Substitutions in a nanobody against a DUF982 domain-containing protein

The target was a DUF982 domain-containing protein from a Mesorhizobium species.

Target sequence: MSELILPTPMRIKPHGSDTIRDVATLRDASEILIDWRQAKRGPFYQAAREKVEAALETQRGAAEAQEAFAALCSHAGVLVR

Starting nanobody, numbered sequentially along the chain: QVQLQESGGGLVQPGGSLRLSCAASGRTSSILIMGWFRQAPGKGREFVASIRLLSGRTDYTDSVKGRFTISRDNAKNTMYLQMNNLKPEDTATYYCARIPFSSRNPRDPRNAHWGQGTQVTVSS

Modelled complex:
């Protein structure tokens, strides 16, 4: 099965990183979530995780998953642009 | 649902090699981390190796580093474990596993989703 493509590609600069990561698919977003600091896995993280996981399983809801993921990244101050 | 099917186990002499395969079928688009665990008679399941399917990043338990190589072929939804220089201590049932990406401890067997297992026996 193909990866879900996000409606709008995102760019993320994780804290403590010199590298901007491109997020064009839900699988790209999942790699960001896997690396998310355990101590920082609060309600925004849980919402993003649930939506991304559900969208990967159902192959639907990429826009809703992206919205939750973007809210997490904005809350954490890592969203670029 | 996801189905996991292991293959490639067998009987080998010490120093020998085996290649295990794990084919995933069903709703494979949600599988992000796969791995191998093993269970010797009378022991609990122990982590062997894992791989992140997108990035290819791997993790190995210390006792297999340098001897075992985990890999994947995403087009075939298949993960492999190349086992070289096998030792009697490697004798176990080897389980393919899907590891949840939100797991606090990816090496913890309690959170994994399992295949049926394949027997590896290393004996002279």
């Amino acid at each position: 099965m193909s990866e879900l493509i996000l409606p709008t590609p995102m760019r993320i600069k994780p804290h403590g990183s010199d590298t901007i990561r491109d997020v064009a698919t839900l699988r790209d977003a999942s790699e960001i979530l896997i690396d998310w600091r355990q101590a920082k896995r609060g309600p925004f993280y849980q919402a993003a995780r649930e939506k991304v996981e559900a969208a990967l399983e159902t192959q639907r809801g990429a826009a809703e998953a992206q919205e939750a993921f973007a809210a997490l990244c904005s809350h954490a101050g890592v969203l670029v642009r | 649902q996801v189905q996991l099917q292991e293959s490639g186990g067998g009987l080998v002499q010490p120093g020998g090699s085996l290649r295990l395969s794990c084919a995933a079928s069903g709703r494979t688009s949600s599988i992000l981390i796969m791995g191998w665990f093993r269970q010797a008679p009378g022991k609990g399941r122990e982590f062997v190796a894992s791989i992140r399917l997108l990035s290819g990043r791997t993790d190995y338990t210390d006792s297999v580093k340098g001897r075992f190589t985990i890999s994947r072929d995403n087009a075939k939804n298949t993960m492999y474990l190349q086992m070289n220089n096998l030792k009697p201590e490697d004798t176990a049932t080897y389980y393919c596993a899907r590891i949840p990406f939100s797991s606090r401890n990816p090496r913890d067997p309690r959170n994994a989703h399992w295949g049926q297992g394949t027997q590896v026996t290393v004996s002279s």

All structures and binding outcomes described here were predicted by a model, and none was measured.

The first mutant, I33F in CDR1, was predicted to bind more weakly than the starting design. Binder I33 had rested against target I34, and with phenylalanine there the nanobody could not be placed reliably. This hydrophobic contact may have had no room for an aromatic ring.

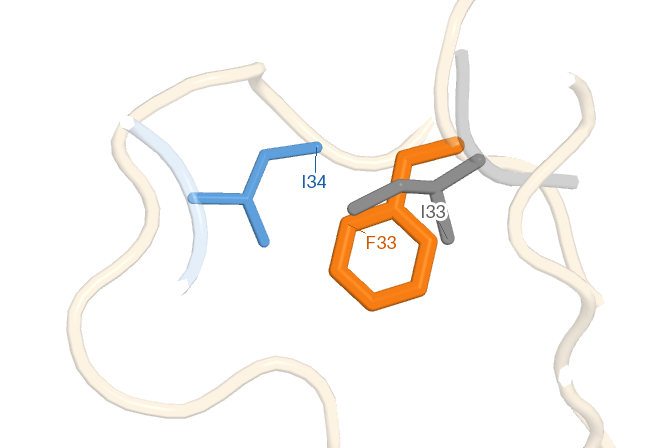
I33F beside target I34, with the old side chain in gray, the new one in orange and target residues in blue. Throughout, dashed lines are the polar contacts of just the one model drawn; a bond that most other predictions lack is treated as absent in the text.

R104F in CDR3 left predicted binding about the same. Phenylalanine kept the arginine's contact with target Q38 and added a backbone hydrogen bond to it. Binder S30 gained a hydrogen bond to target E57, while binder S102 lost its backbone bond to target R41, so the changes may have cancelled out. The substitution was not kept.

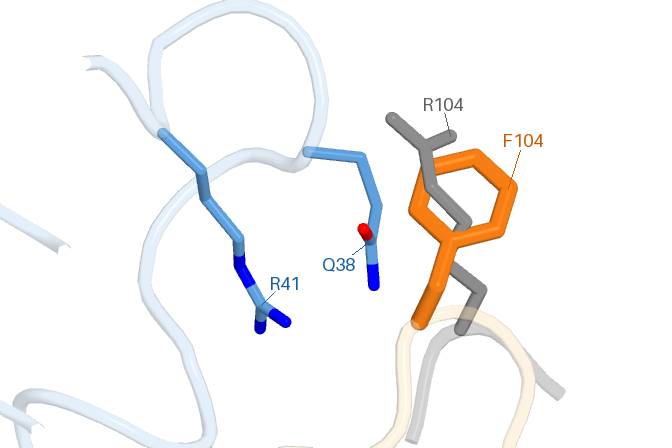
R104F with target Q38 and R41.

I33E was expected to be a weaker binder than the starting design, still the running best. Replacing the isoleucine that touched target I34 left no dependable model of the complex. A carboxylate is a poor partner for a hydrocarbon side chain, and together with I33F this suggested a need for a compact, nonpolar residue.

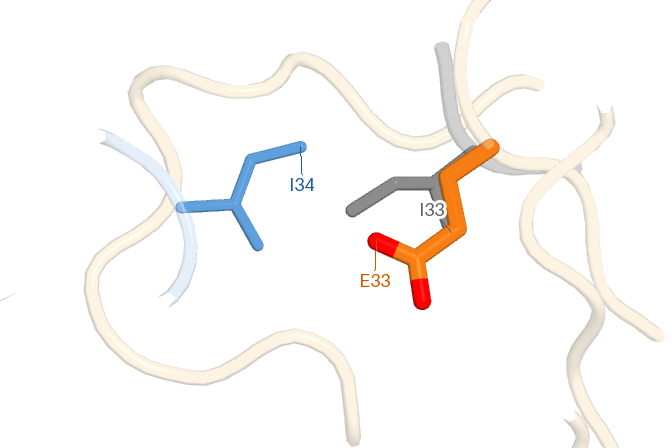
I33E next to target I34.

With S29K in CDR1, the nanobody was predicted to bind more tightly. Serine had made a backbone hydrogen bond to target R27 and bonded to the backbone of target L56. Lysine instead made a backbone bond to target E57 and lay along E57 and Q59, where its length and positive charge may have suited the acidic surface. This mutant became the running best.

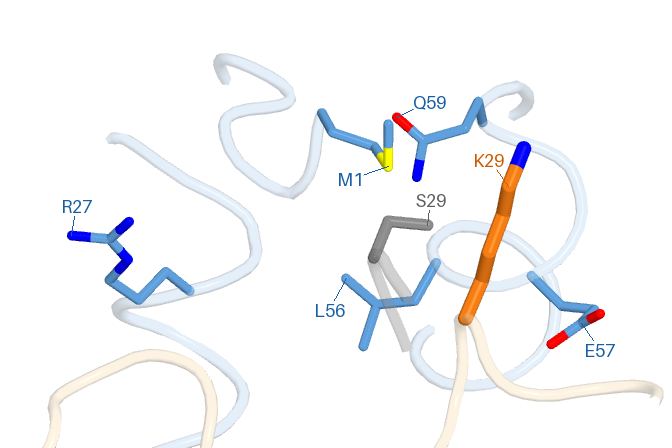
S29K among target M1, R27, L56, E57 and Q59.

S103P in CDR3 made little difference to predicted binding. Serine had only grazed target Q38 and R41, whereas proline made a backbone hydrogen bond to R41. The added bond brought no evident benefit, and serine was retained.

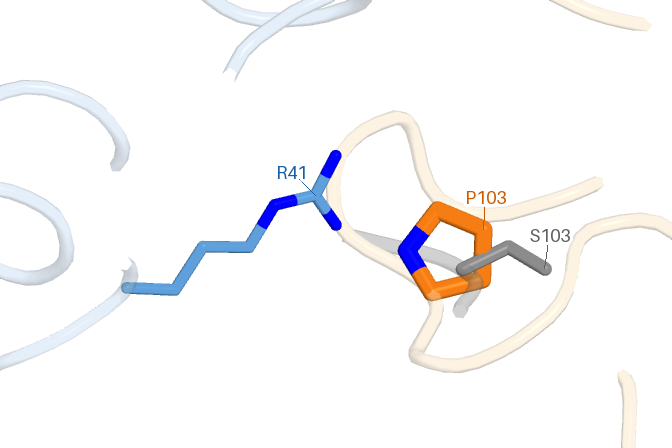
S103P near target R41.

L32I in CDR1 gave what was expected to be a stronger binder. Leucine had touched target L56, and isoleucine reached target R27 and S30 as well. New hydrogen bonds involving backbone atoms joined binder R27 to target E57, binder I31 to target R27, and binder S55 to target E31, although binder S102 lost its bond to target R41 and binder R104 its contact with target Q38. Branching nearer the backbone may have seated the loop better. The running best now carried S29K/L32I.

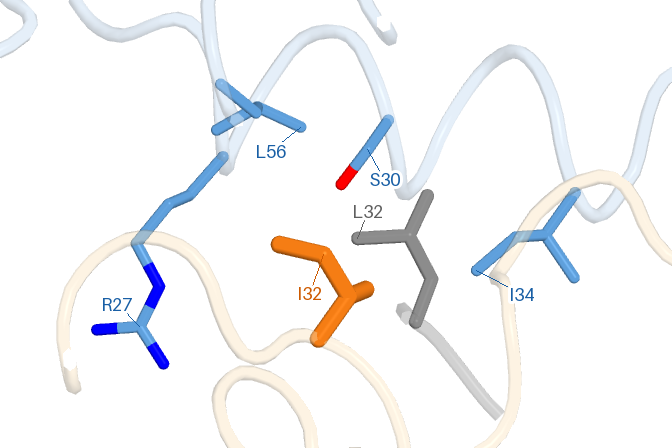
L32I with target R27, S30, I34 and L56.

I32N was predicted to bind much more weakly than the running best. Isoleucine had nestled against target R27, S30 and L56, but asparagine yielded no trustworthy binding arrangement. As the side chains are similar in size, the loss of nonpolar surface was the likely cause.

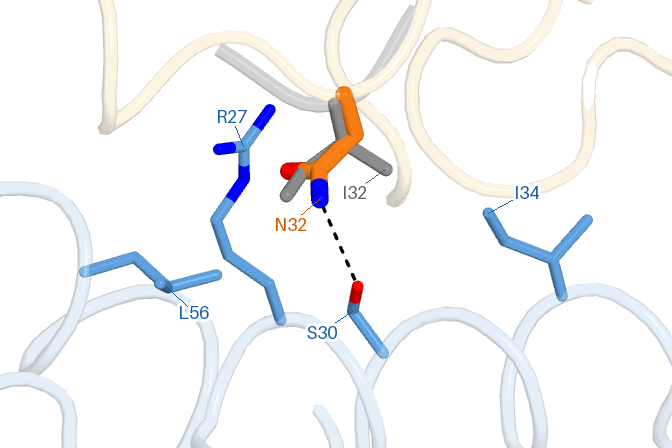
I32N facing target R27, S30, I34 and L56.

The CDR2 mutant S55D was expected to be a far weaker binder. Serine had hydrogen-bonded to target E31 through both backbone and side chain. Aspartate gave up those bonds and set a negative charge beside the glutamate, probably repelling it. Binder R27 also lost its bond to the backbone of target E57.

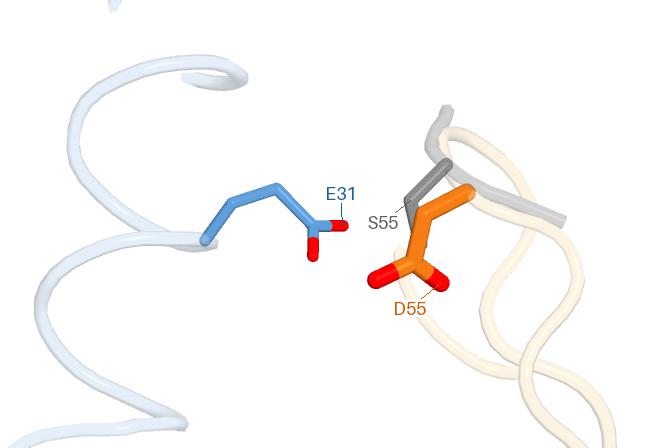
S55D beside target E31.

R52L, also in CDR2, was predicted to bind more weakly. Arginine had formed salt bridges with target E31 and D35 while leaning on I34. Leucine touched E31 and I34 but could not pair with the acids, which probably accounted for the decline. The contact between binder S30 and target L56 disappeared too.

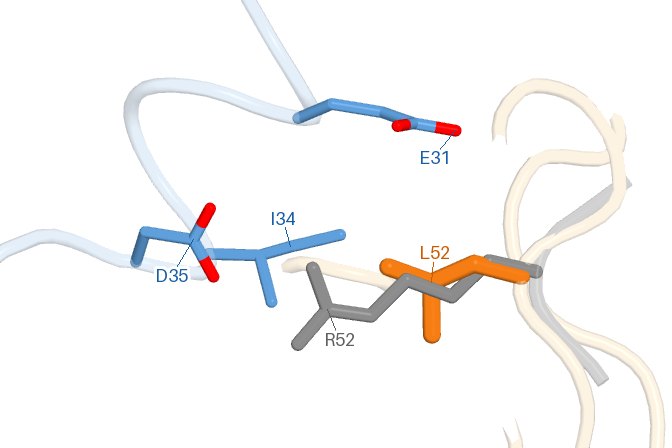
R52L with target E31, I34 and D35.

A much weaker binder was expected from F101L in CDR3. The phenylalanine ring had sat among target S30, L33, I34, V52, E53 and L56, a largely hydrophobic patch on the helices. With leucine, the model found no convincing fit. Hydrophobicity alone seemed insufficient without the ring's size and flat shape.

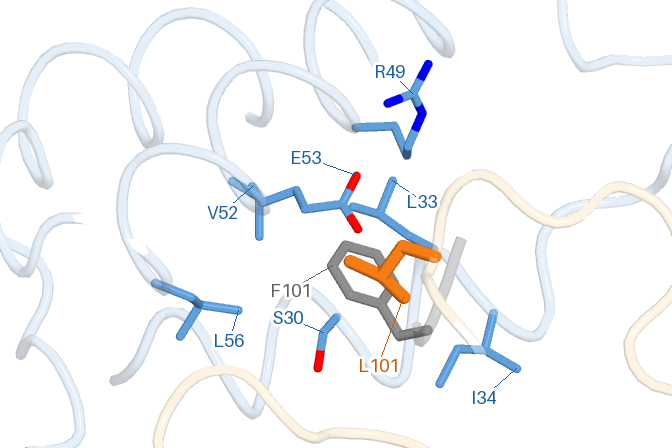
F101L among target S30, L33, I34, R49, V52, E53 and L56.

With R98S in CDR3, the nanobody was predicted to bind more weakly. The salt bridge to target E57 vanished, and serine made no lasting contact. Binder I32, R52 and L54 gained contacts with target E31, while binder S30 and I32 left target L56 and binder R27 lost its bond to target E57. The bridge may have anchored that side of the interface.

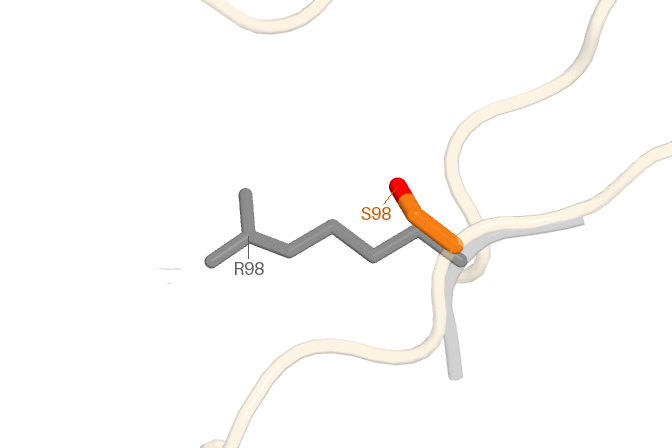
R98S, with the old binder laid onto the new pose.

R57K in CDR2 was expected to bind about as well as the running best. Arginine had formed a salt bridge with target D35, which lysine scarcely reached, and binder L54 lost contact with target E31. This bridge appeared dispensable, perhaps because binder R52 also paired with D35. Arginine stayed in place.

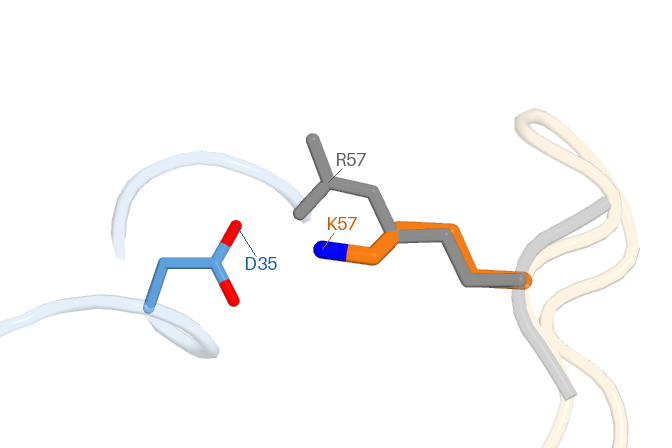
R57K near target D35.

R52S was predicted to bind far more weakly. Arginine had bridged target E31 and D35 and covered I34, and with serine the placement of the nanobody became uncertain. Serine offered neither the charge nor the nonpolar bulk, which may explain why it cost more than leucine had.

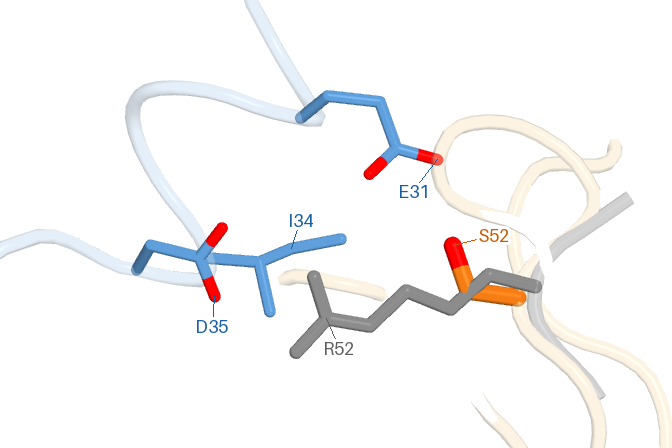
R52S laid onto the earlier design's pose, with target E31, I34 and D35.

The F101Y mutant was expected to be a much weaker binder. Tyrosine added only a hydroxyl to the ring that had lain against target L33, I34, V52, L56 and their neighbours, yet no reliable complex emerged. The site may have been too snug or too nonpolar for that group. Taken with F101L, this pointed to a close match for phenylalanine.

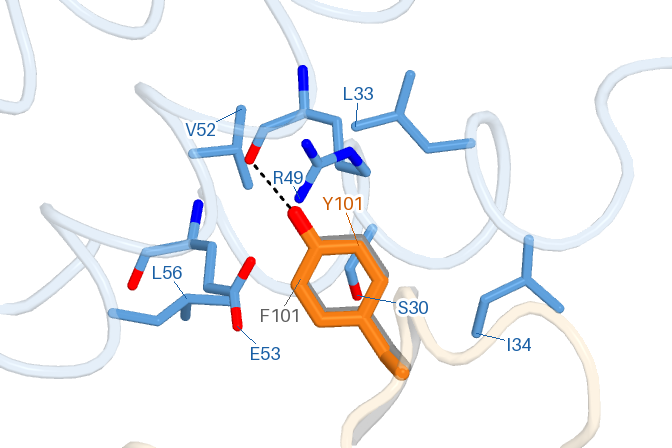
F101Y surrounded by target S30, L33, I34, R49, V52, E53 and L56.

For R52I, the prediction was weaker binding. Isoleucine preserved the contact with target I34 but not the salt bridges to E31 and D35, and binder S55 lost its backbone bond to target E31. Like leucine, it seemed to replace only the nonpolar part of arginine.

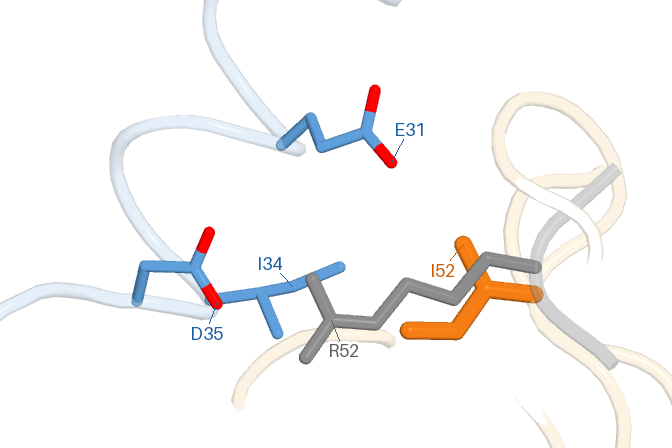
R52I beside target E31, I34 and D35.

S102Y in CDR3 was predicted to bind more tightly. Serine had touched target R49 and hydrogen-bonded to target E53. Tyrosine kept these interactions, pressed against E53 and made a backbone hydrogen bond to target R41. Binder F101 also gained contact with target R49, and binder R104 with target Q38. The ring probably added contact surface without sacrificing hydrogen bonding. S29K/L32I/S102Y became the running best.

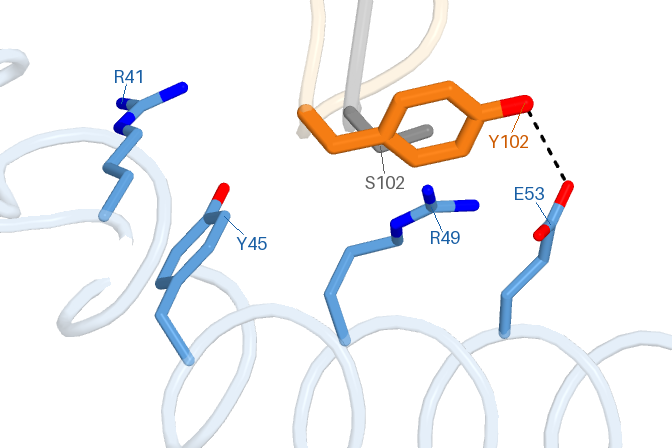
S102Y with target R41, Y45, R49 and E53.

Predicted binding was essentially unchanged by R98K. Lysine maintained the salt bridge to target E57, although binder F101 lost contact with target L56. Set beside R98S, this suggested that a long, positively charged side chain mattered more than arginine itself. The substitution was not carried forward.

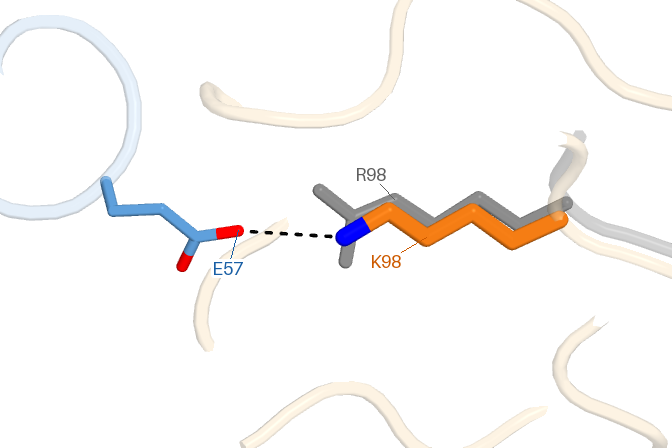
R98K next to target E57.

R52T was expected to be a far weaker binder than the running best. Threonine only brushed target E31 and I34, and the arginine's salt bridges to E31 and D35 were gone. Binder R98 gained a bridge to target E53, but binder F101 drew away from target V52 and L56. As with serine, a small polar residue apparently filled neither of arginine's roles.

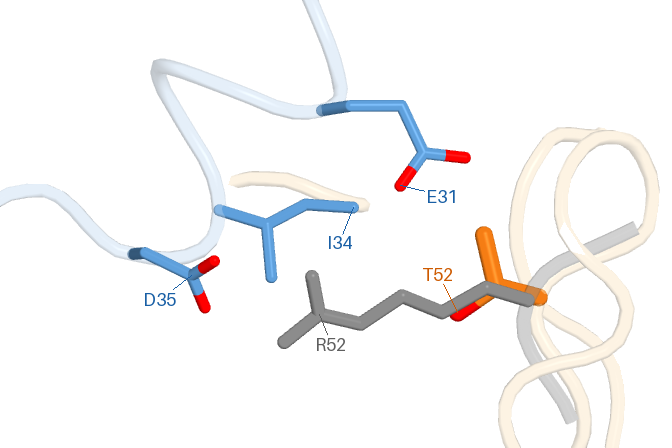
R52T near target E31, I34 and D35.

The best design overall was S29K/L32I/S102Y. It was predicted to bind much more tightly than the starting nanobody, with moderate confidence in the modelled interface.

Final sequence: QVQLQESGGGLVQPGGSLRLSCAASGRTKSIIIMGWFRQAPGKGREFVASIRLLSGRTDYTDSVKGRFTISRDNAKNTMYLQMNNLKPEDTATYYCARIPFYSRNPRDPRNAHWGQGTQVTVSS

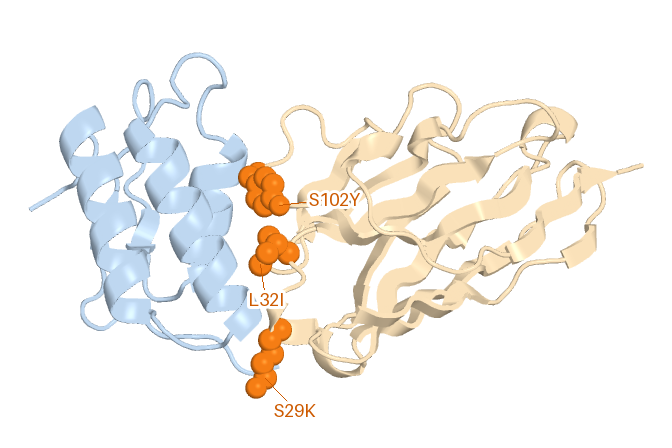
The whole final complex, with the target in pale blue, the binder in pale orange and the side chains of S29K/L32I/S102Y as orange spheres.

The predictions favored a closely fitted hydrophobic centre flanked by positive charges. At the centre, binder F101 lay against target L33, I34, V52 and L56, and neither leucine nor tyrosine could stand in for it. Isoleucine was preferred at binder position 32, against target R27, S30 and L56, and at position 33, against target I34. On one flank, the model favored arginine at binder position 52 to pair with target E31 and D35, and an uncharged hydrogen-bonding serine at 55. On the other, it favored arginine or lysine at binder position 98 for target E57, and lysine at 29 near target Q59. Tyrosine at binder position 102 extended the interface along target R41, R49 and E53, while binder positions 57, 103 and 104 tolerated the substitutions tried without gain.

The predictions argued most strongly against replacing binder F101, shortening R52 to a small polar residue, making position 32 polar, or placing an acid at 55 beside target E31. They also disfavored an aromatic or acidic residue at binder position 33, and any loss of the positive charge at 52 or 98.